The surface covered by this 80-residue minibinder belongs to an HTH marR-type domain-containing protein from Desulfovibrionaceae. It spans several helices and their neighbouring loops, where leucine, proline and alanine lie among polar and charged side chains. All structures and binding outcomes here are computed predictions, and none comes from an experiment.

Target sequence: MEQSTDAVIALAAAVREQANAFLLRALAERGVTDLLPAHGAVLHALFRQGPLSMSALAEAIDRRKNTVTGLIKTLEERGYCRREPDPADARVQRIVLTARGEGLRGMQEEISAAMLRTAWRGMDREEREACVRGLCAVLENLKRDAMPPPQGECHE

Starting binder sequence: DREEALFNFLVEFRMDLQFLLLQLGPGASDEDIARAARELIRMFDDDDVKSFLDFSDEEILRVLRKSGLYDEFKSYIASR

Computed backbone of the complex, before any changes:
């Protein structure tokens, strides 16, 4: 299948849409009815980074703090996480997975593994590595261009 | 305006909305669809988001049609 490099942005968007569709099907197949995909994003951050304050969690999933507060409320009500004082600063609350929340780690890992297995089907190691390297380079170029250049304090 | 804010919210969380809508199945009424959108809204503890509950079902459905989310769901259900 021939693809023009001019299509890279459109292809990235299409890949993301198909990955989201895969996730929705995987959740439905497993009968997940008490959590939204947005709750999954919170759980994923806690799986990767351990306990996080509300502010750190909002930053990790790129959402407003008030949005994350609502997501956490639901997760707490259903027993997947809890709050505890931060050992370094008792005025700060951290969100911590419960045993029930930790129990979802296996399902999330299984879904992620299945998605990646499907995505890389028919590609060898060199092709996969080149794809990742190219996407990283494109992303870094776009991020660097979007930042204002530093104004030099070298001329005062 | 508040209707544009609702539009942007529903598009931002379209995946979560689709998840709720898919659980309704092919017989879902417009009332069921509006209720799913309200369910999504209620999951956020944010005063600006909670204000969207003041919209009527008809207003919510209008925004869903304008955003394309309504037709997207109906087409998915029709195709299976």
């Amino acid at each position: 299948m021939e693809q023009s490099t001019d299509a890279v942005i459109a292809l990235a968007a299409a890949v993301r849409e198909q990955a989201n569709a895969f996730l929705l099907r995987a959740l439905a197949e497993r009968g997940v009815t008490d959590l939204l995909p947005a709750h999954g994003a919170v759980l994923h951050a806690l799986f990767r980074q351990g306990p996080l304050s509300m502010s750190a969690l909002a930053e990790a999933i790129d959402r407003r703090k008030n949005t994350v507060t609502g997501l956490i409320k639901t997760l707490e009500e259903r027993g997947y996480c809890r709050r505890e004082p931060d050992p370094a600063d008792a005025r700060v609350q951290r969100i911590v997975l419960t045993a029930r929340g930790e129990g979802l780690r296996g399902m999330q890992e299984e879904i992620s593994a299945a998605m990646l297995r499907t995505a890389w089907r028919g590609m060898d190691r060199e092709e996969r590595e080149a794809c990742v390297r190219g996407l990283c380079a494109v992303l870094e170029n776009l991020k660097r261009d979007a930042m204002p250049p530093p104004q030099g304090e070298c001329h005062e | 305006d508040r209707e544009e804010a609702l539009f942007n919210f529903l598009v931002e969380f379209r995946m979560d909305l689709q998840f709720l809508l898919l659980q309704l199945g092919p017989g879902a009424s417009d009332e069921d669809i509006a209720r799913a959108a309200r369910e999504l809204i209620r999951m956020f503890d944010d005063d600006d988001v909670k204000s969207f509950l003041d919209f009527s079902d008809e207003e919510i459905l209008r925004v869903l049609r304008k955003s394309g989310l309504y037709d997207e769901f109906k087409s998915y259900i029709a195709s299976r």

Each variant makes one or more swaps in the baseline, the best binder up to that point, and is judged against it.

What is the call on Q18F: keep, cut, or indifferent? Indifferent; predicted binding is flat. Q18, on the binder's first helix, only grazes target L24, and the phenylalanine finds no lasting contact at all. A larger hydrophobic group seems to have little to work with here, and Q18 stays.

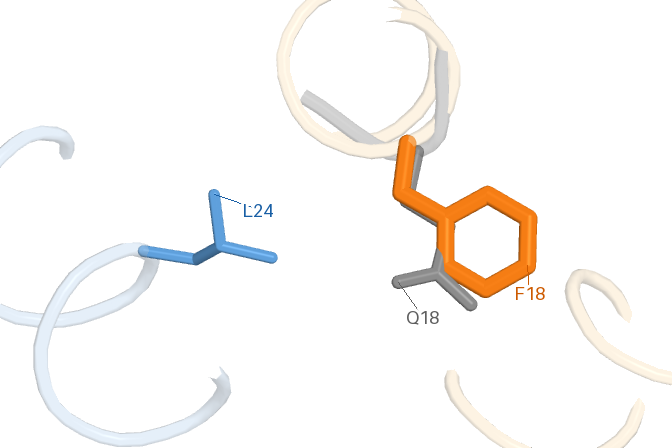
Q18F beside target L24, with the old side chain in gray, the new one in orange and the target's residues in blue. The close-ups each come from a single predicted structure, whose polar contacts are dashed; the text counts only contacts that most of the models share.

Does F19V make a better binder, a worse binder, or an equivalent one? Equivalent, by prediction. In helix 1, binder F19 rests against target L24, L27 and P37. Valine keeps L24 and P37 and trades L27 for L36, which suggests that this hydrophobic patch accepts a small branched group as well as a ring. The baseline keeps F19.

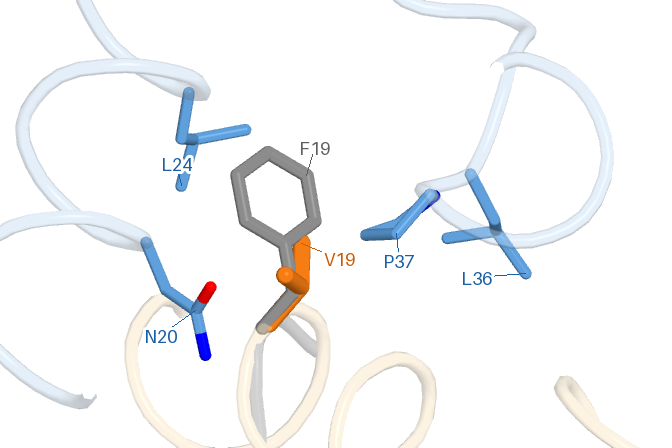
F19V with target N20, L24, L36 and P37, the old binder laid onto the new pose.

Can D16Y be regarded as beneficial for engaging the target? No, it is predicted to be highly detrimental. Binder D16, in helix 1, lies against target L36 and P37 and hydrogen bonds to the backbone of A38. With tyrosine, the binder cannot be placed reliably. Target A38 is near the start of a helix, where free backbone NH groups welcome a small carboxylate, and a bulky ring is probably a poor substitute.

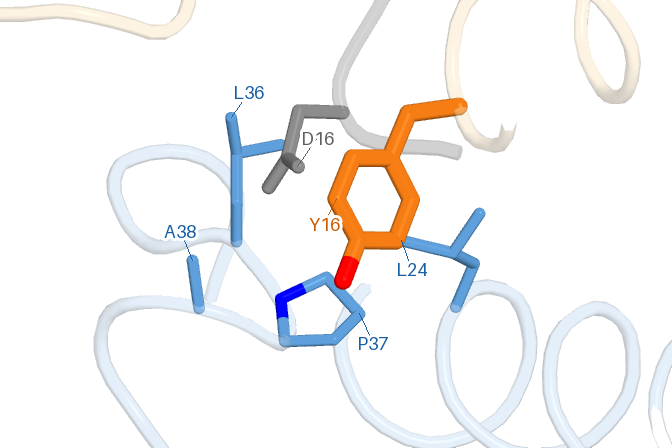
D16Y with target L24, L36, P37 and A38.

Keep, cut, or indifferent for F13Y/Q23W/D45H? Cut; modelled binding worsens. In the baseline's first helix, F13 leans on target R63 and T67 and Q23 brushes target T33, while binder loop residue D45 meets target T69. The variant's binding position is uncertain, and the loss cannot be assigned to any one of the three swaps.

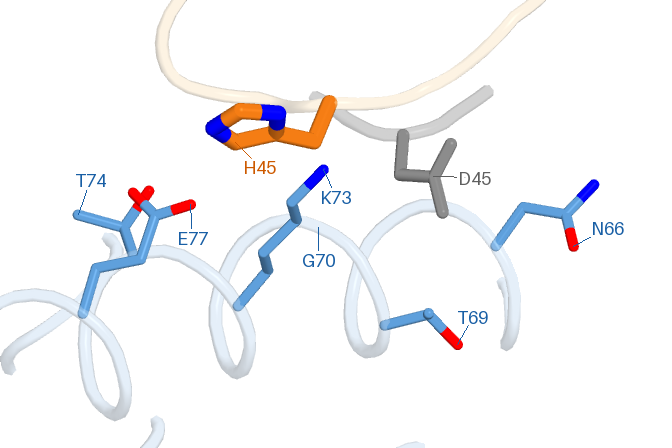
D45H with target N66, T69, G70, K73, T74 and E77.

How does F13L/D16A/L40S compare: better, worse, or equivalent? It is predicted to be a far worse binder, with no dependable docking arrangement. It removes the ring that meets target R63 and T67 and the carboxylate that bonds to target A38. It also makes binder L40, a helix 2 residue just within reach of target L36, small and polar. Any of these could contribute.

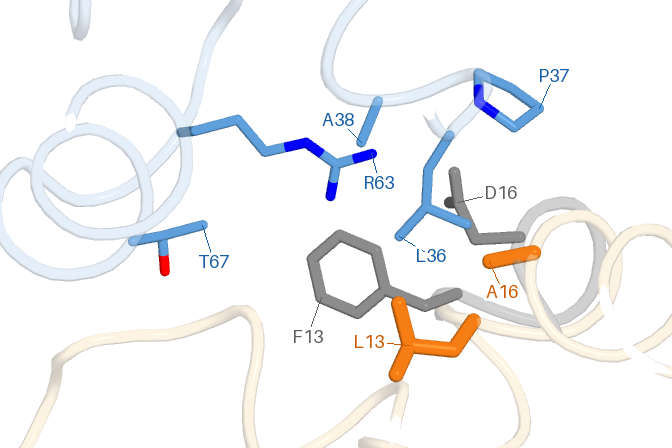
D16A and F13L laid onto the earlier pose, with target L36, P37, A38, R63 and T67.

Is D16L beneficial for binding? No, the computed effect is severely detrimental, and the bound geometry becomes unclear. Leucine is much closer to aspartate in size than tyrosine is, but its side chain cannot accept a hydrogen bond from target A38. Excess bulk therefore seems insufficient to explain the sensitivity of this position.

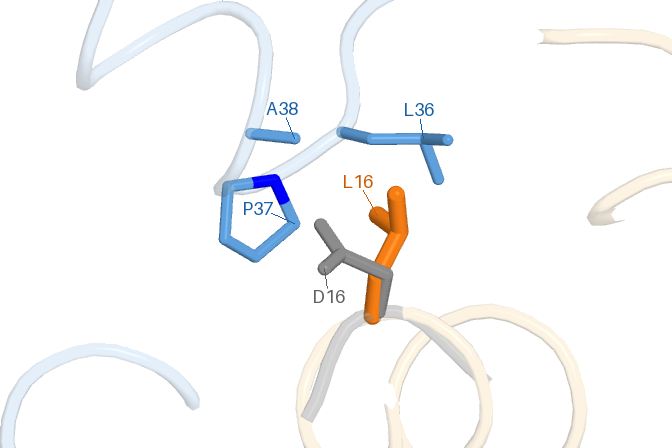
D16L laid onto the earlier pose, with target L36, P37 and A38.

What is the verdict on L40F: keep, cut, or indifferent? Cut; binding is expected to weaken. Binder L40 makes only glancing contact with target L36, and the variant has no trustworthy placement. The ring may crowd the packing around helix 2, although the contacts do not establish a cause.

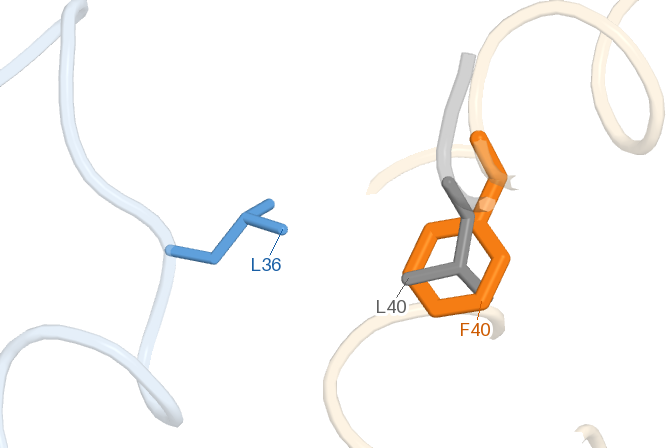
L40F beside target L36.

Is Q18V better, worse, or equivalent? Equivalent in predicted binding. Valine skims target L24 just as glutamine does. With both valine and phenylalanine tolerated, binder position 18 looks peripheral, and the starting design remains the baseline.

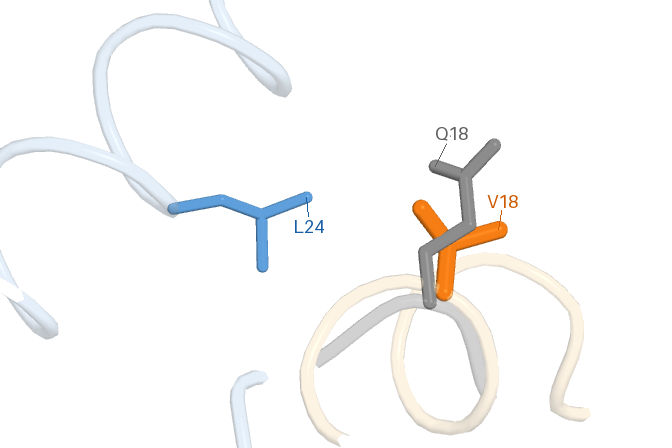
Q18V beside target L24.

Does F13N/M15Q/Y76W help the binder engage its target? No, it is modelled as detrimental. Before the swaps, binder F13 contacts target R63 and T67, binder M15 in helix 1 contacts target N20, and binder Y76 in helix 5 has no stable partner on the target. Afterwards the complex is too uncertain to read. Making two hydrophobic interface residues polar is a plausible cost, but this variant does not separate the effects.

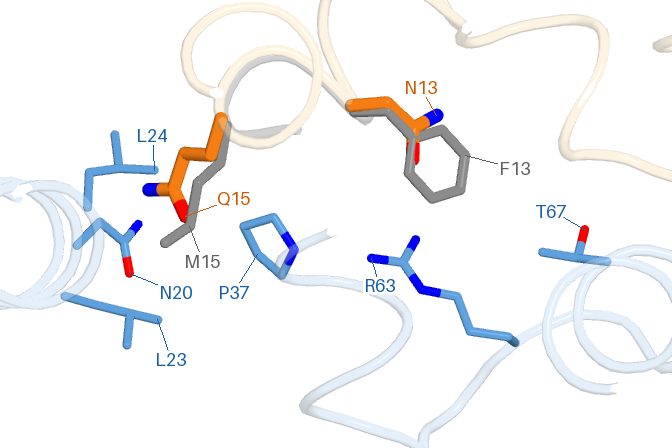
M15Q and F13N laid onto the earlier pose, with target N20, L23, L24, P37, R63 and T67.

Should D16A be kept, cut, or treated with indifference? Cut; predicted binding worsens sharply, and no convincing complex emerges. Alanine is unlikely to clash, yet it fares badly, as leucine and tyrosine do. All three lack the carboxylate that bonds to the backbone of target A38, so that interaction is probably an anchor.

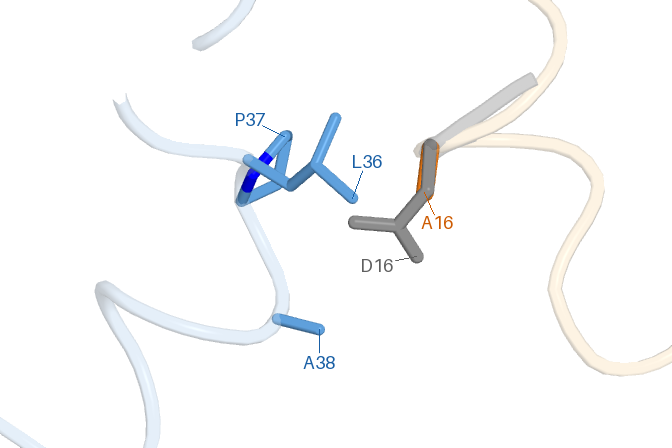
D16A laid onto the earlier pose, with target L36, P37 and A38.

Does D45N give a better, worse, or equivalent binder? A better binder, as computed. This loop residue leaves target T69 to lie against K73 and hydrogen bond with E77. Elsewhere, binder L40 settles against target L36, and binder M43 gains target L35. The likely explanation is that a neutral amide can donate a hydrogen bond to a glutamate that aspartate would repel. D45N enters the baseline.

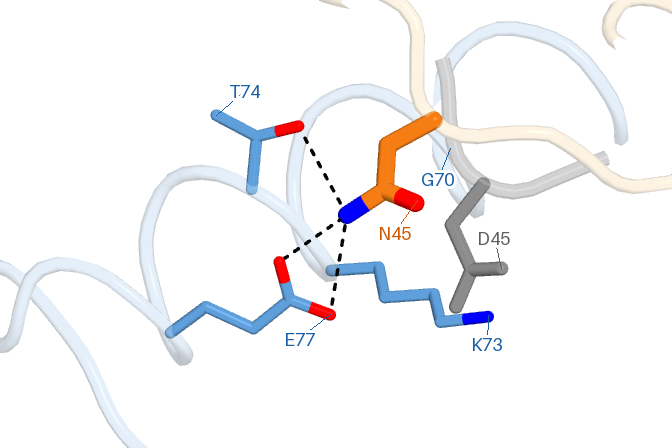
D45N with target G70, K73, T74 and E77, the old binder laid onto the new pose.

Can M15W be counted as beneficial? No, it is predicted to be inconsequential. Methionine in this baseline touches target N20 and L24, whereas tryptophan reaches A13 and R16 and makes a backbone hydrogen bond with N20. Binder Q18 also bonds to target N20, and binder F19 gains target N20 and L23 while losing L27. The salt bridge from binder R14 to target E17 disappears, as does the contact of binder L40 with target L36. Gains and losses appear to cancel, and M15 stays.

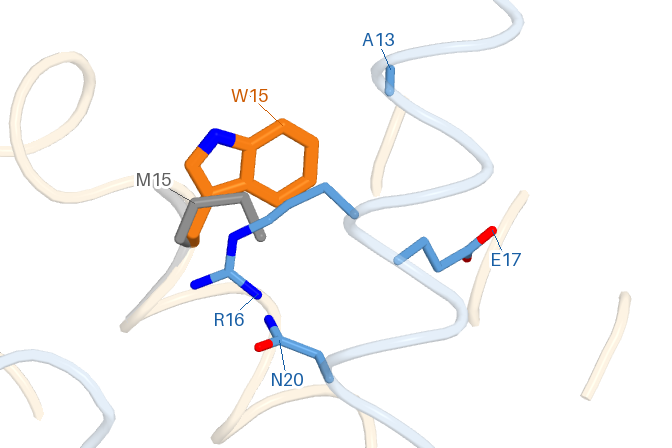
M15W with target A13, R16, E17 and N20, the old binder laid onto the new pose.

What is the call on E72K: keep, cut, or indifferent? Keep; predicted binding improves. Neither side chain at this helix 5 position holds a contact with the target, and the bridge between binder R14 and target E17 is lost, so the contacts do not explain the gain. The baseline now carries D45N/E72K.

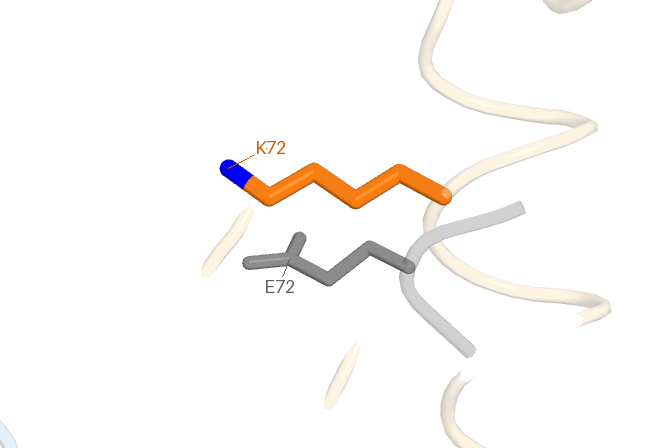
E72K, with no target residue close enough to be drawn.

How does M43D/N45D/K50E rate: better, worse, or equivalent? Far worse in modelled binding. Binder M43, in helix 2, nestles against target D34, L35, L36 and H39, with backbone hydrogen bonds to H39 and T74. Aspartate adds a salt bridge to target R78 but gives up D34, L35 and the bond to H39. At binder position 45, aspartate loses the hydrogen bonds to target T74 and E77 and puts a negative charge beside E77.

K50E, in helix 3, relieves a like-charge approach to target K73. Elsewhere, binder M15 trades target P37 for R16, binder Q23 and Y76 gain target L24 and E17 respectively, and binder L40 loses target L36. The lost interactions and new repulsion probably outweigh the gains, though each swap's share is unknown. None is retained.

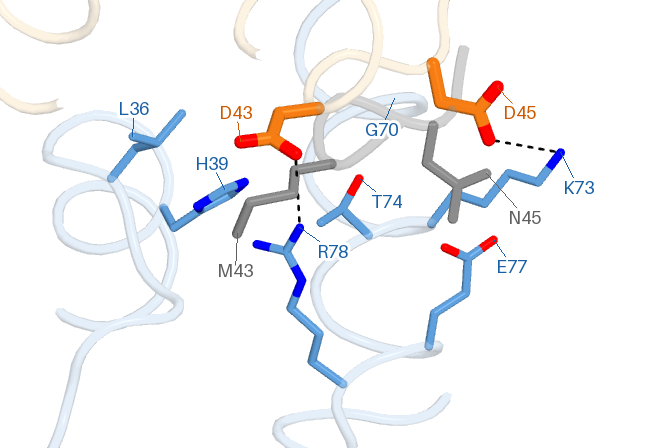
M43D and N45D with target L36, H39, G70, K73, T74, E77 and R78.

Is D16N/E39P/F44K beneficial for target engagement? No, it is expected to be strongly detrimental, and the binder's position is unresolved. D16N neutralizes the group that bonds to target A38. E39P puts a helix-disrupting proline into helix 2, at a site that scarcely reaches target R78. F44K, in the same helix, introduces a charge where a ring sits among target L36, A38, T67 and L71. Each is a reasonable suspect, and they cannot be told apart here.

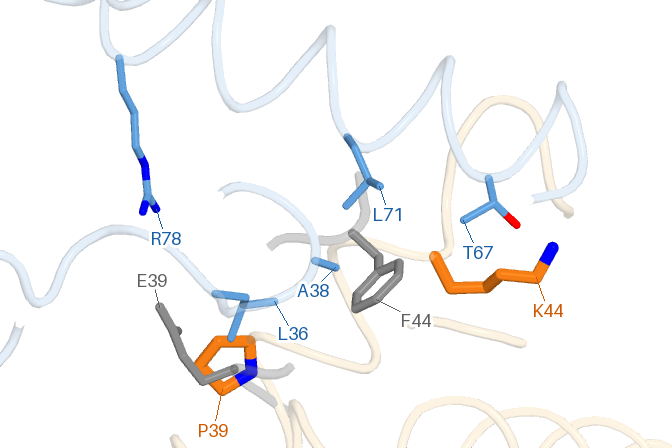
F44K and E39P laid onto the earlier pose, with target L36, A38, T67, L71 and R78.

Keep, cut, or indifferent for M15Q alone? Cut; computed binding worsens greatly. Binder M15 now contacts target N20 and P37, and glutamine holds only N20. Binder F44 also loses target A38, while binder K50 is no longer close to the like charge of target K73. Looser packing around target P37 and A38 may contribute, but these modest changes do not fully explain so large a drop.

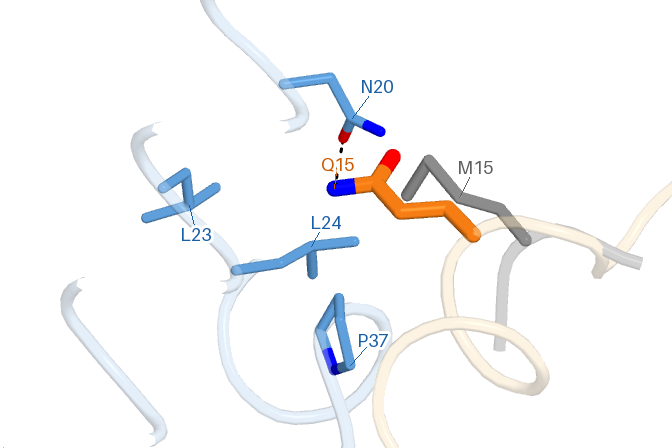
M15Q with target N20, L23, L24 and P37.

Is M15Q/L40V/F44H a better binder, a worse binder, or equivalent? A better binder, by prediction, and all three swaps are carried forward. This time binder Q15 keeps target P37 and leaves N20 for E17, hydrogen bonding to its backbone. Binder V40 only grazes target L36, where leucine made fuller contact. Binder H44 gives up phenylalanine's contacts with target L36, A38 and T67, but stays against L71 and forms a backbone-to-backbone hydrogen bond with it.

In addition, binder F13 gains target A38, binder R14 regains its salt bridge to target E17, and binder D48 bonds to target N66. Since M15Q alone is predicted to be harmful, its effect appears to depend on its companions. Smaller side chains in helix 2 might let the binder seat differently, but no single swap can take the credit.

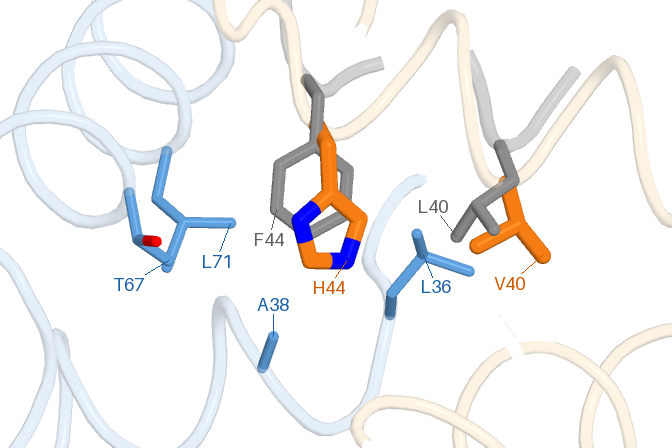
F44H and L40V with target L36, A38, T67 and L71.

The best design overall is M15Q/L40V/F44H/D45N/E72K. It is predicted to bind far better than the starting design, and its interface is modelled with confidence.

Its sequence: DREEALFNFLVEFRQDLQFLLLQLGPGASDEDIARAAREVIRMHNDDDVKSFLDFSDEEILRVLRKSGLYDKFKSYIASR

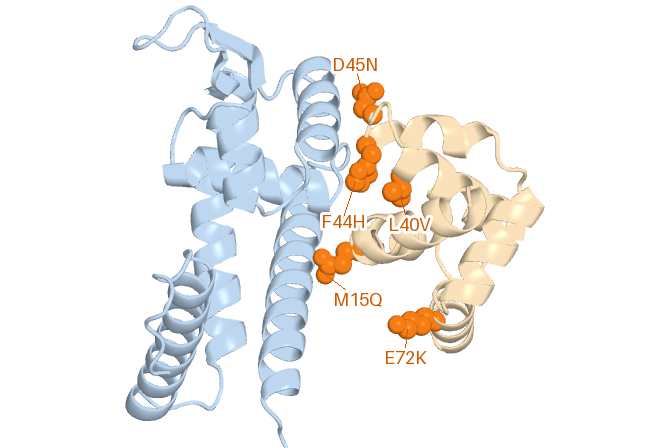
The whole final complex, with the target in pale blue, the binder in pale orange and the side chains that differ from the start as orange spheres.

The predictions favor, most clearly, an aspartate at binder position 16 to accept a hydrogen bond from the backbone of target A38. Around it they favor hydrophobic packing: binder F13 against target A38, R63 and T67, phenylalanine or valine at position 19 against target L24 and P37, and binder L20 and M43 against target L36. At position 45 they prefer asparagine, which can bond to target T74 and E77, over aspartate.

Binder Q15, V40 and H44 are favored as a set, and K72 is favored for reasons the contacts leave open. Salt bridges from binder E12 to target R63 and R64, and from binder R14 to target E17, also belong to the modelled interface, though neither position is varied. Binder position 18 appears tolerant. The predictions argue against replacing binder D16, placing an acid beside target E77, enlarging binder position 40 to phenylalanine, or making M15Q on its own.